The target is a bacterial LysR family transcriptional regulator.

Target sequence: MELRHLKYFVTVAEELSFSRAAVRLDISQPTLSRQIKNLEDELNVVLFLRQSDGLILTEGGKFFLEQSKRYFTSQSCRRANPQGSLH

Starting nanobody, numbered sequentially along the chain: QVQLQESGGGVVGPGGSLRLACAFSGRIDGIWLMAWFRQTPGEERDFVAAIKWEDGSTSYGDFVEGRFTITRDNAKNTVNLQMNFLKPEDTADYYCAALVWISTLRLRMYWGQGTQVTVSS

All structures and binding effects described here are predicted by computation rather than measured.

## Positions 59 and 107

The first variant swaps the binder's S to T at position 59 and L to R at position 107. S59, in CDR2, lies against target F63, while L107, in CDR3, pairs its backbone with target M1 and contacts M1 and L6. The variant ranks far worse, with no reliable pose. Putting a charge among those nonpolar side chains is a plausible cause, though the threonine may contribute.

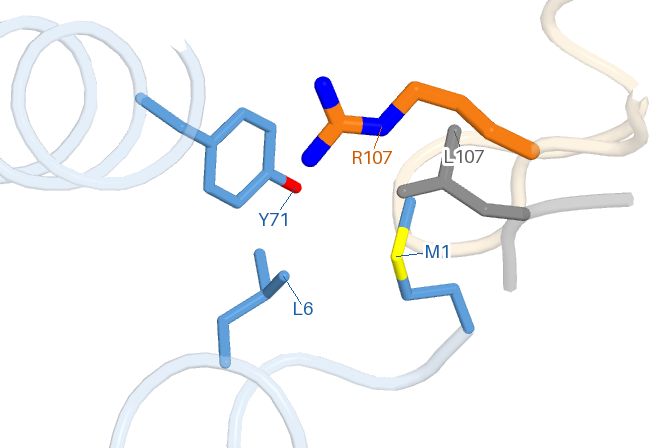
L to R at position 107 near target M1, L6 and Y71, with the old side chain gray, the new one orange and target residues blue. The close-ups each come from a single predicted structure, whose polar contacts are dashed; the text follows the consensus of the predictions, so the two can differ.

## Positions 33 and 105

Next come L to M at position 33 and L to Q at position 105. In CDR1, L33 touches target F63 and Q67; in CDR3, L105 rests on target L3 and shares a backbone hydrogen bond with it. The ranking is essentially unchanged, so the starting design stays. Both replacements keep those contacts, probably because methionine is similarly nonpolar and backbone pairing does not require leucine.

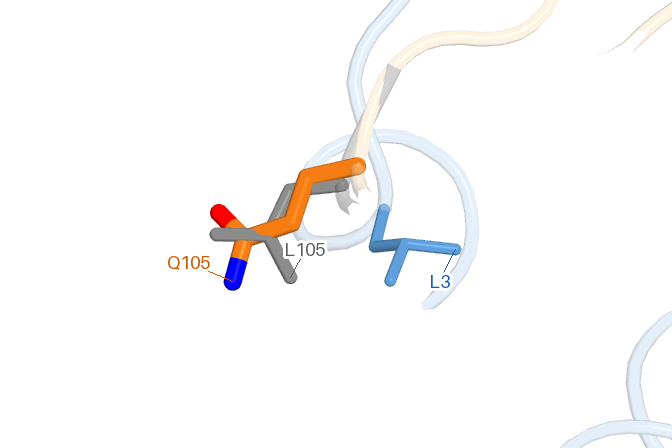
L to Q at position 105, beside target L3.

## Positions 50 and 107

Here the swaps are A to L at position 50, a CDR2 residue facing target F63, and L to I at position 107, against target M1 and L6. The pair is computed to be unfavorable, and the binder's placement becomes uncertain. Both remain hydrophobic, so shape may matter: leucine needs more room than alanine, and isoleucine branches next to the backbone.

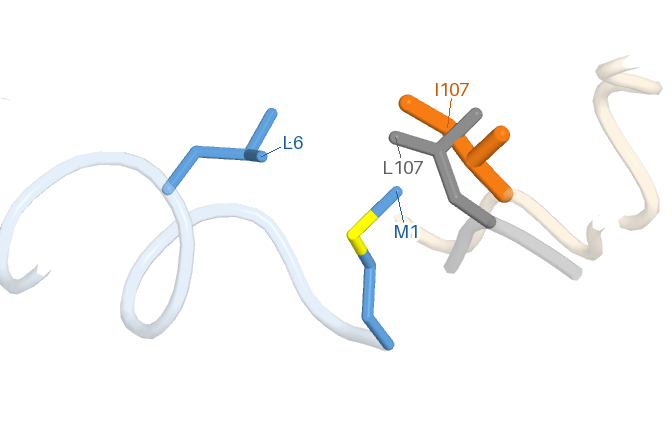
L to I at position 107, with target M1 and L6.

## Positions 32 and 33

Two CDR1 neighbors change, W to R at position 32 and L to H at position 33. W32 covers target Q67 and Y71, and L33 meets F63 and Q67 on the same helix. This ranks far worse and yields no trustworthy complex. Polar replacements presumably cover the helix's aromatic rings poorly, although the two effects cannot be separated.

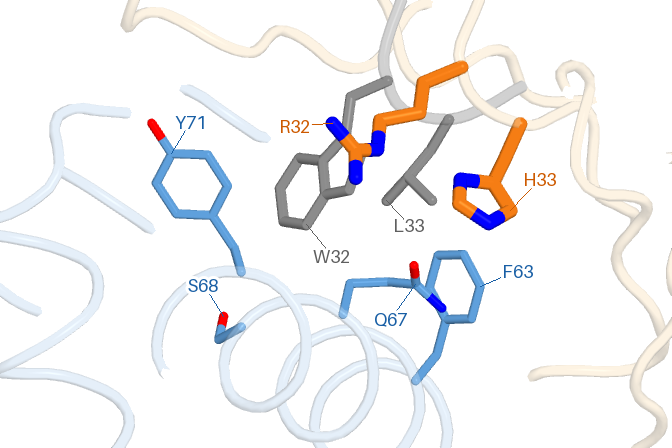
W to R at position 32 and L to H at position 33, near target F63, Q67, S68 and Y71.

## Positions 33 and 50

This variant combines L to W at position 33 with A to K at position 50. Both original residues touch target F63, and L33 also reaches target Q67. The result is computed to be strongly unfavorable, without a dependable binding mode. Two larger side chains may crowd the same ring, and lysine brings a charge that would be costly to bury.

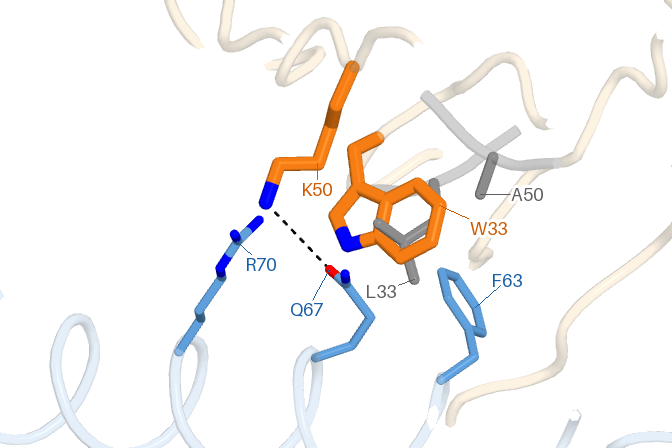
L to W at position 33 and A to K at position 50, near target F63, Q67 and R70.

## Position 109

A single CDR3 swap, M to E at position 109, replaces the side chain resting on target L43. It ranks far worse, and the model no longer settles on a pose. The likely reason is that a carboxylate gives up water to sit against leucine and gets no polar partner in return.

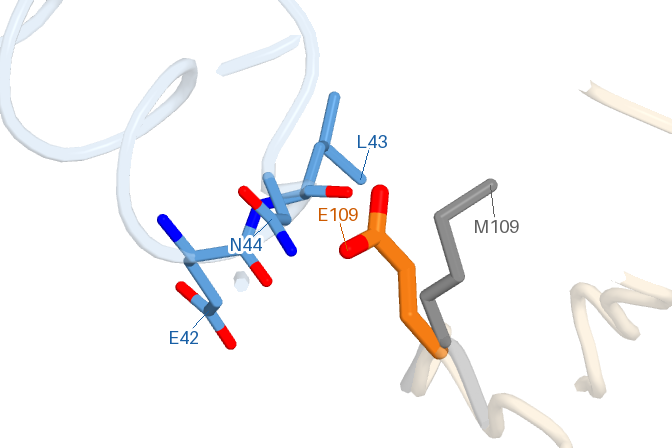
M to E at position 109, overlaid on the earlier design's pose, with target E42, L43 and N44.

## Positions 99 and 106

CDR3 now takes L to G at position 99 and R to E at position 106. L99 contacts target F64, whereas R106 only grazes target M1 and E2. Together the swaps are computed to be highly unfavorable, leaving the docking unresolved. Glycine removes a nonpolar contact and may loosen the loop, while glutamate could repel target E2.

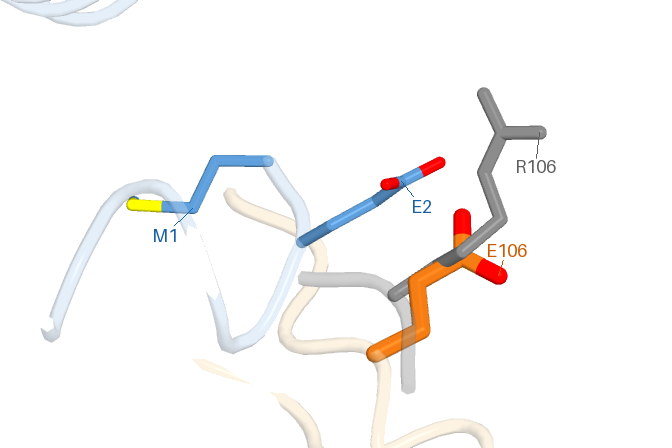
R to E at position 106, near target M1 and E2.

## Positions 53 and 101

Two tryptophans are replaced, W to M at position 53 and W to F at position 101. W53, in CDR2, has no persistent target contact, and W101, in CDR3, lies on target Y71. The variant ranks better and becomes the best design so far.

M53 still has no steady partner, but F101 touches both target L3 and Y71. Binder L107 takes over from L105 in packing against target L3, and binder S59 gains a hydrogen bond to target Q67. CDR3 may be seated better, but neither swap can claim the gain alone.

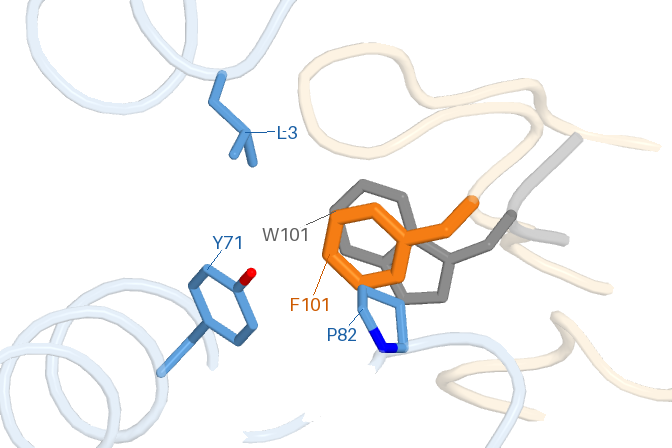
W to F at position 101, with target L3, Y71 and P82.

## Positions 29 and 31

With M53 and F101 carried forward, CDR1 receives D to L at position 29 and I to A at position 31. D29 just brushes target Q83, and I31 has no lasting target contact. This ranks far worse. Neither new residue engages the target, and binder R106 even gains a salt bridge to target E2, so the contacts do not explain the loss. The original residues may support the loop's shape.

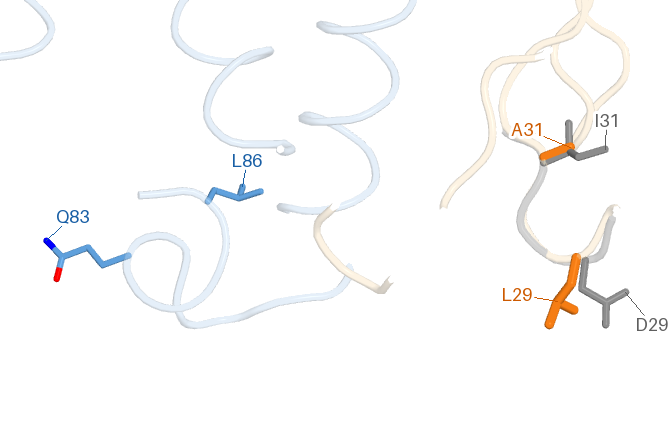
D to L at position 29 and I to A at position 31, with target Q83 and L86.

## Positions 29 and 99

The swaps here are D to Q at position 29, at the fringe near target Q83, and L to Y at position 99, against target F64. The computed effect is strongly unfavorable, and no convincing pose emerges. Tyrosine may be too bulky for the leucine's place, but both variants lacking D29 have fared badly, so either swap could be responsible.

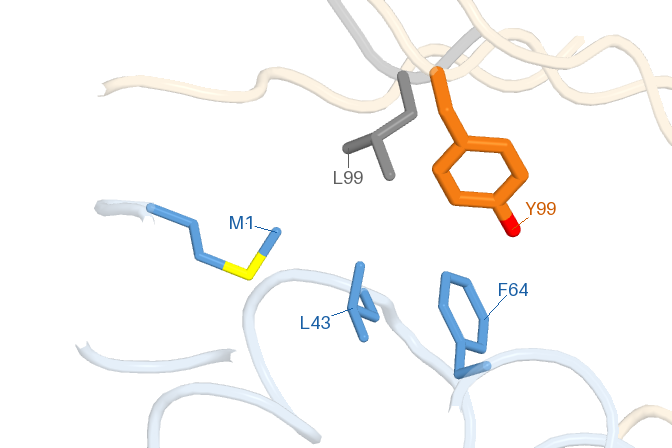
L to Y at position 99, among target M1, L43 and F64.

## Positions 52 and 105

This variant pairs K to V at position 52 with L to D at position 105. K52, in CDR2, makes only glancing contact with target Q67, and L105 holds its backbone bond to target L3. It ranks better, and both swaps join the best design so far.

V52 remains marginal, while D105 keeps the backbone bond and also packs against target L3. Binder S57 gains a hydrogen bond to target R70 as binder S59 loses its bond to Q67. Removing lysine's positive charge may make it easier for R70 to approach CDR2, though the aspartate could share the credit.

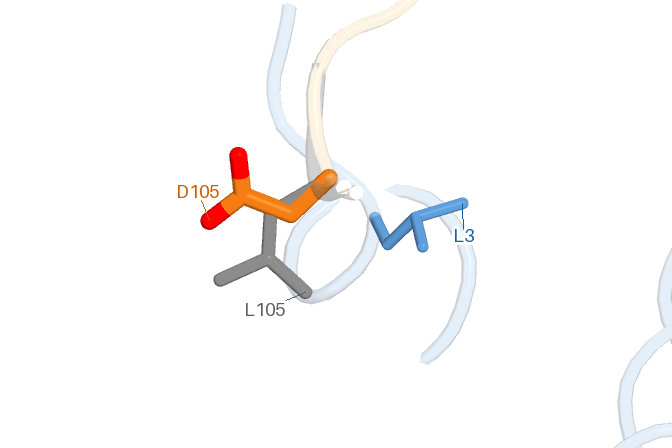
L to D at position 105, beside target L3.

## Positions 101 and 107

Next are F to V at position 101 and L to Y at position 107. F101 spans target L3 and Y71; L107 contacts target M1, L3 and L6 and bonds to the M1 backbone. The variant ranks far worse and cannot be placed with confidence. Valine probably lacks the ring's reach, while tyrosine may overfill the neighboring space.

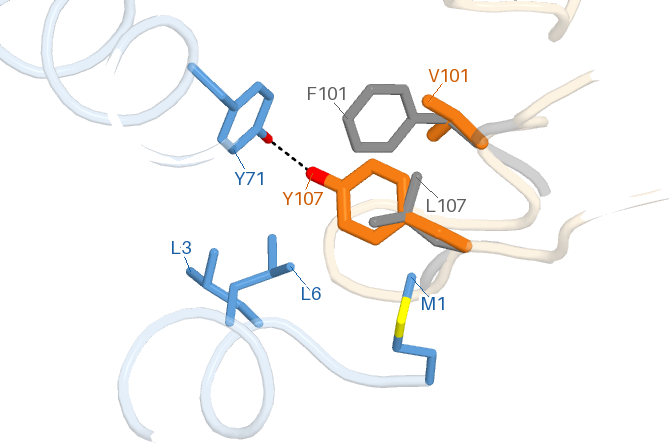
F to V at position 101 and L to Y at position 107, with target M1, L3, L6 and Y71.

## Positions 50 and 101

Tryptophan enters twice, through A to W at position 50, facing target F63, and F to W at position 101, on target L3 and Y71. The combination is computed to be unfavorable. Both rings keep those contacts, and W101 adds target L6. However, binder E44 leaves target V46, binder L107 leaves target L3, and binder D62 loses a backbone hydrogen bond with target E59. Added bulk may be shifting the framework away.

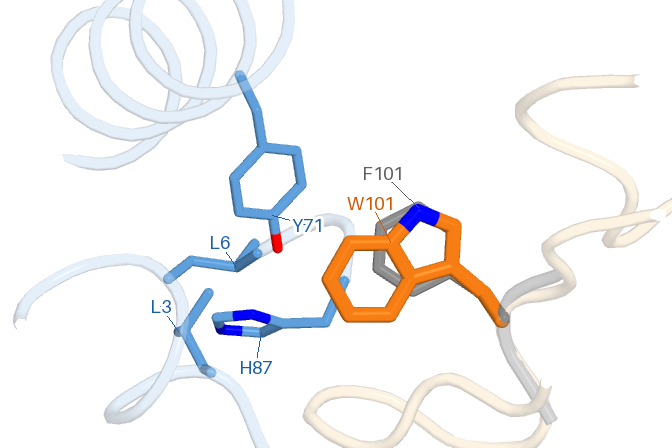
F to W at position 101, with target L3, L6, Y71 and H87.

## Positions 55 and 104

Here D to T at position 55 accompanies T to N at position 104. D55, in CDR2, forms a salt bridge with target R70, while T104, in CDR3, skims target L3. The pair ranks far worse. N104 stays peripheral and T55 has no stable partner. The hydrogen bonds from binder S57 to target R70 and binder D62 to target E59 also disappear, despite some new packing elsewhere. Losing the negative charge that holds R70 is the likeliest cause, though it is not tested alone.

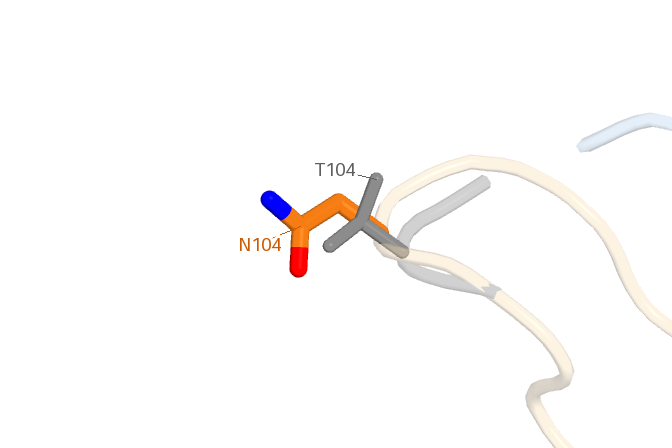
T to N at position 104, with no target residue close enough to be drawn.

## Methionine at position 101

On its own, F to M at position 101 replaces the ring between target L3 and Y71. This ranks worse. M101 keeps Y71 but loses L3, suggesting that a thin, flexible chain bridges the two helices less well than a flat ring.

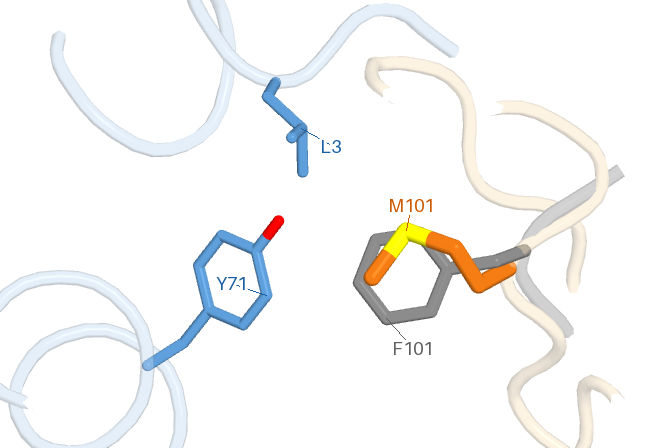
F to M at position 101, with target L3 and Y71.

## Tryptophan at position 101

Another lone swap, F to W at position 101, changes the same contact with target L3 and Y71. The computed effect is about neutral, and F101 stays. W101 touches both residues, although binder W32 and L107 lose target L6, and L107 also loses L3. Either ring apparently serves. That points to W50 as the liability in the double tryptophan variant, and cautions against crediting F101 alone for the earlier gain.

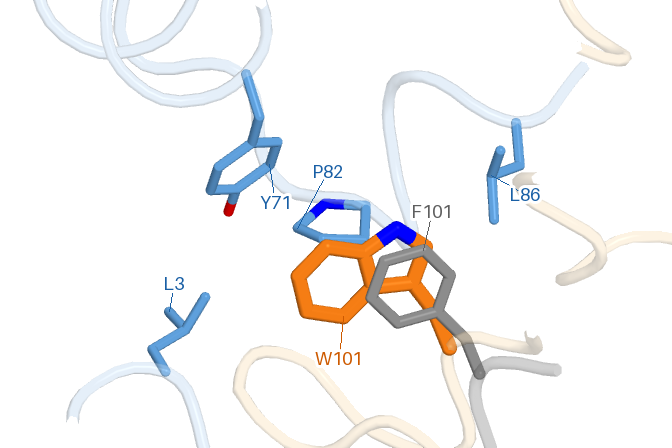
F to W at position 101, with target L3, Y71, P82 and L86.

## Positions 101 and 107 revisited

This time the swaps are F to Y at position 101, on target L3 and Y71, and L to I at position 107, on target M1, L3 and L6. They are computed to be strongly unfavorable. Y101 retains only Y71, while I107 keeps its M1 contacts but trades L3 and L6 for Y71. Binder T104 gains a backbone hydrogen bond with target Y71, but binder W32 loses target L6 and binder L99 loses target F64. The hydroxyl, the altered branching or both seem to disturb the nonpolar cluster.

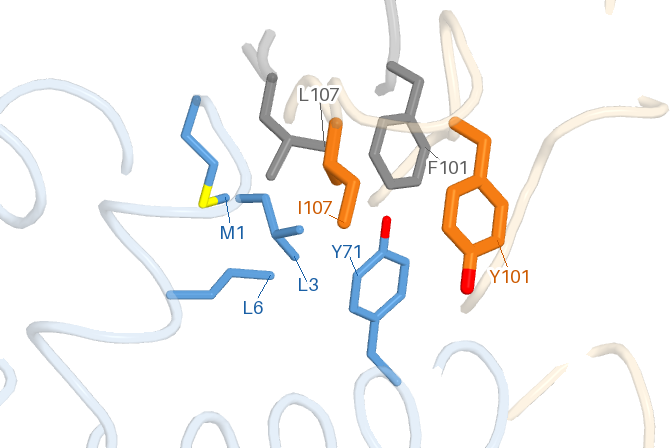
F to Y at position 101 and L to I at position 107, with target M1, L3, L6 and Y71.

## Position 33

The swap L to F at position 33 changes the CDR1 residue touching target F63 and Q67. It ranks better and is kept in the best design so far. F33 holds on to F63 and exchanges Q67 for F64, so it now meets two target phenylalanines. A nonpolar ring of this size probably suits that pair better than leucine does.

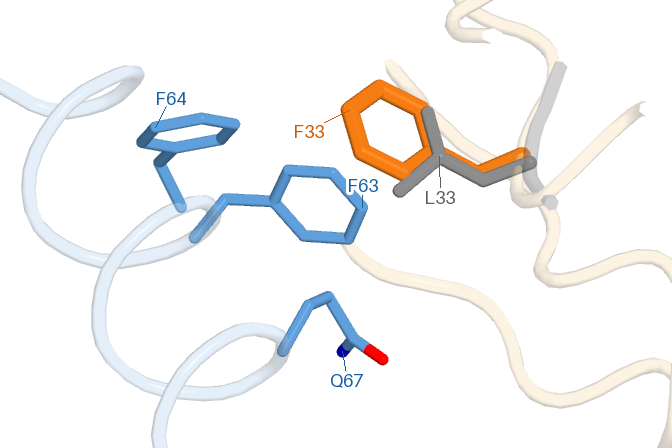
L to F at position 33, with target F63, F64 and Q67.

## Position 109 revisited

With F33 in place, M to Y at position 109 alters the contact with target L43. The variant ranks far worse. Y109 still touches L43, but the distant backbone hydrogen bond between binder D62 and target E59 is lost. The contacts explain little of so large a drop; a rigid ring may fit less easily than methionine.

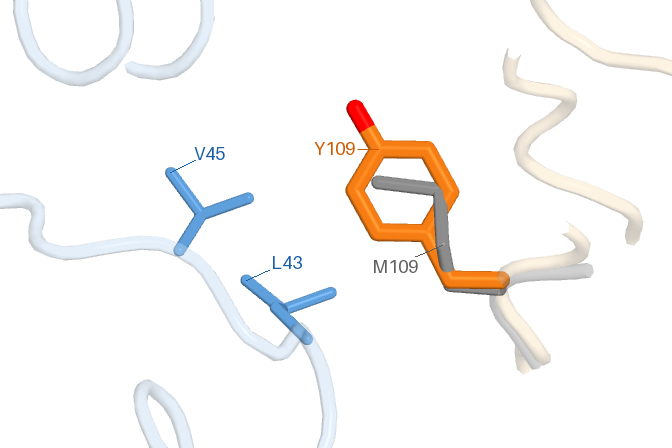
M to Y at position 109, with target L43 and V45.

## What the target wants

The best design overall carries F33, V52, M53, F101 and D105. It ranks far better than the start, with a confidently predicted interface.

Final sequence: QVQLQESGGGVVGPGGSLRLACAFSGRIDGIWFMAWFRQTPGEERDFVAAIVMEDGSTSYGDFVEGRFTITRDNAKNTVNLQMNFLKPEDTADYYCAALVFISTDRLRMYWGQGTQVTVSS

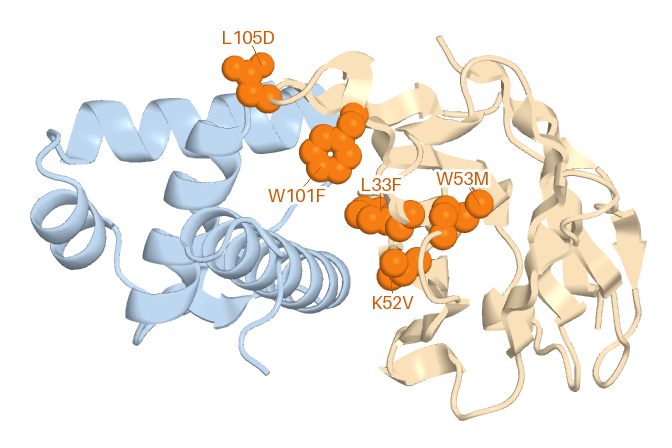
The final complex, with the target pale blue, the binder pale orange and side chains that differ from the start shown as orange spheres.

The predictions favor closely fitted nonpolar coverage of the target's helices. On the binder, that means phenylalanine at 33 against target F63 and F64, and phenylalanine or tryptophan at 101 across target L3 and Y71. Flexible methionine is preferred at 109 on target L43, where glutamate and tyrosine each rank far worse. Paired swaps also argue, less directly, for keeping binder W32 on target L6, Q67 and Y71, a small A50 beside target F63, L99 on target F64, and L107 on target M1 and L6.

Polar contacts border this core. Binder positions 105 and 107 pair their backbones with target L3 and M1, and 105 accepts polar side chains. Target R70 appears to favor an acid and a hydroxyl, binder D55 and S57, without a lysine nearby. The framework contributes too, with F37, E44, R45 and W111 along target L43 to V46, and F47 and D62 near target E59, though none of these is varied.

The predictions discourage charges within the nonpolar patches and extra bulk at binder positions 50, 99, 107 and 109. They also argue for caution with binder D29 and I31, which hardly meet the target yet are replaced only in variants that rank far worse.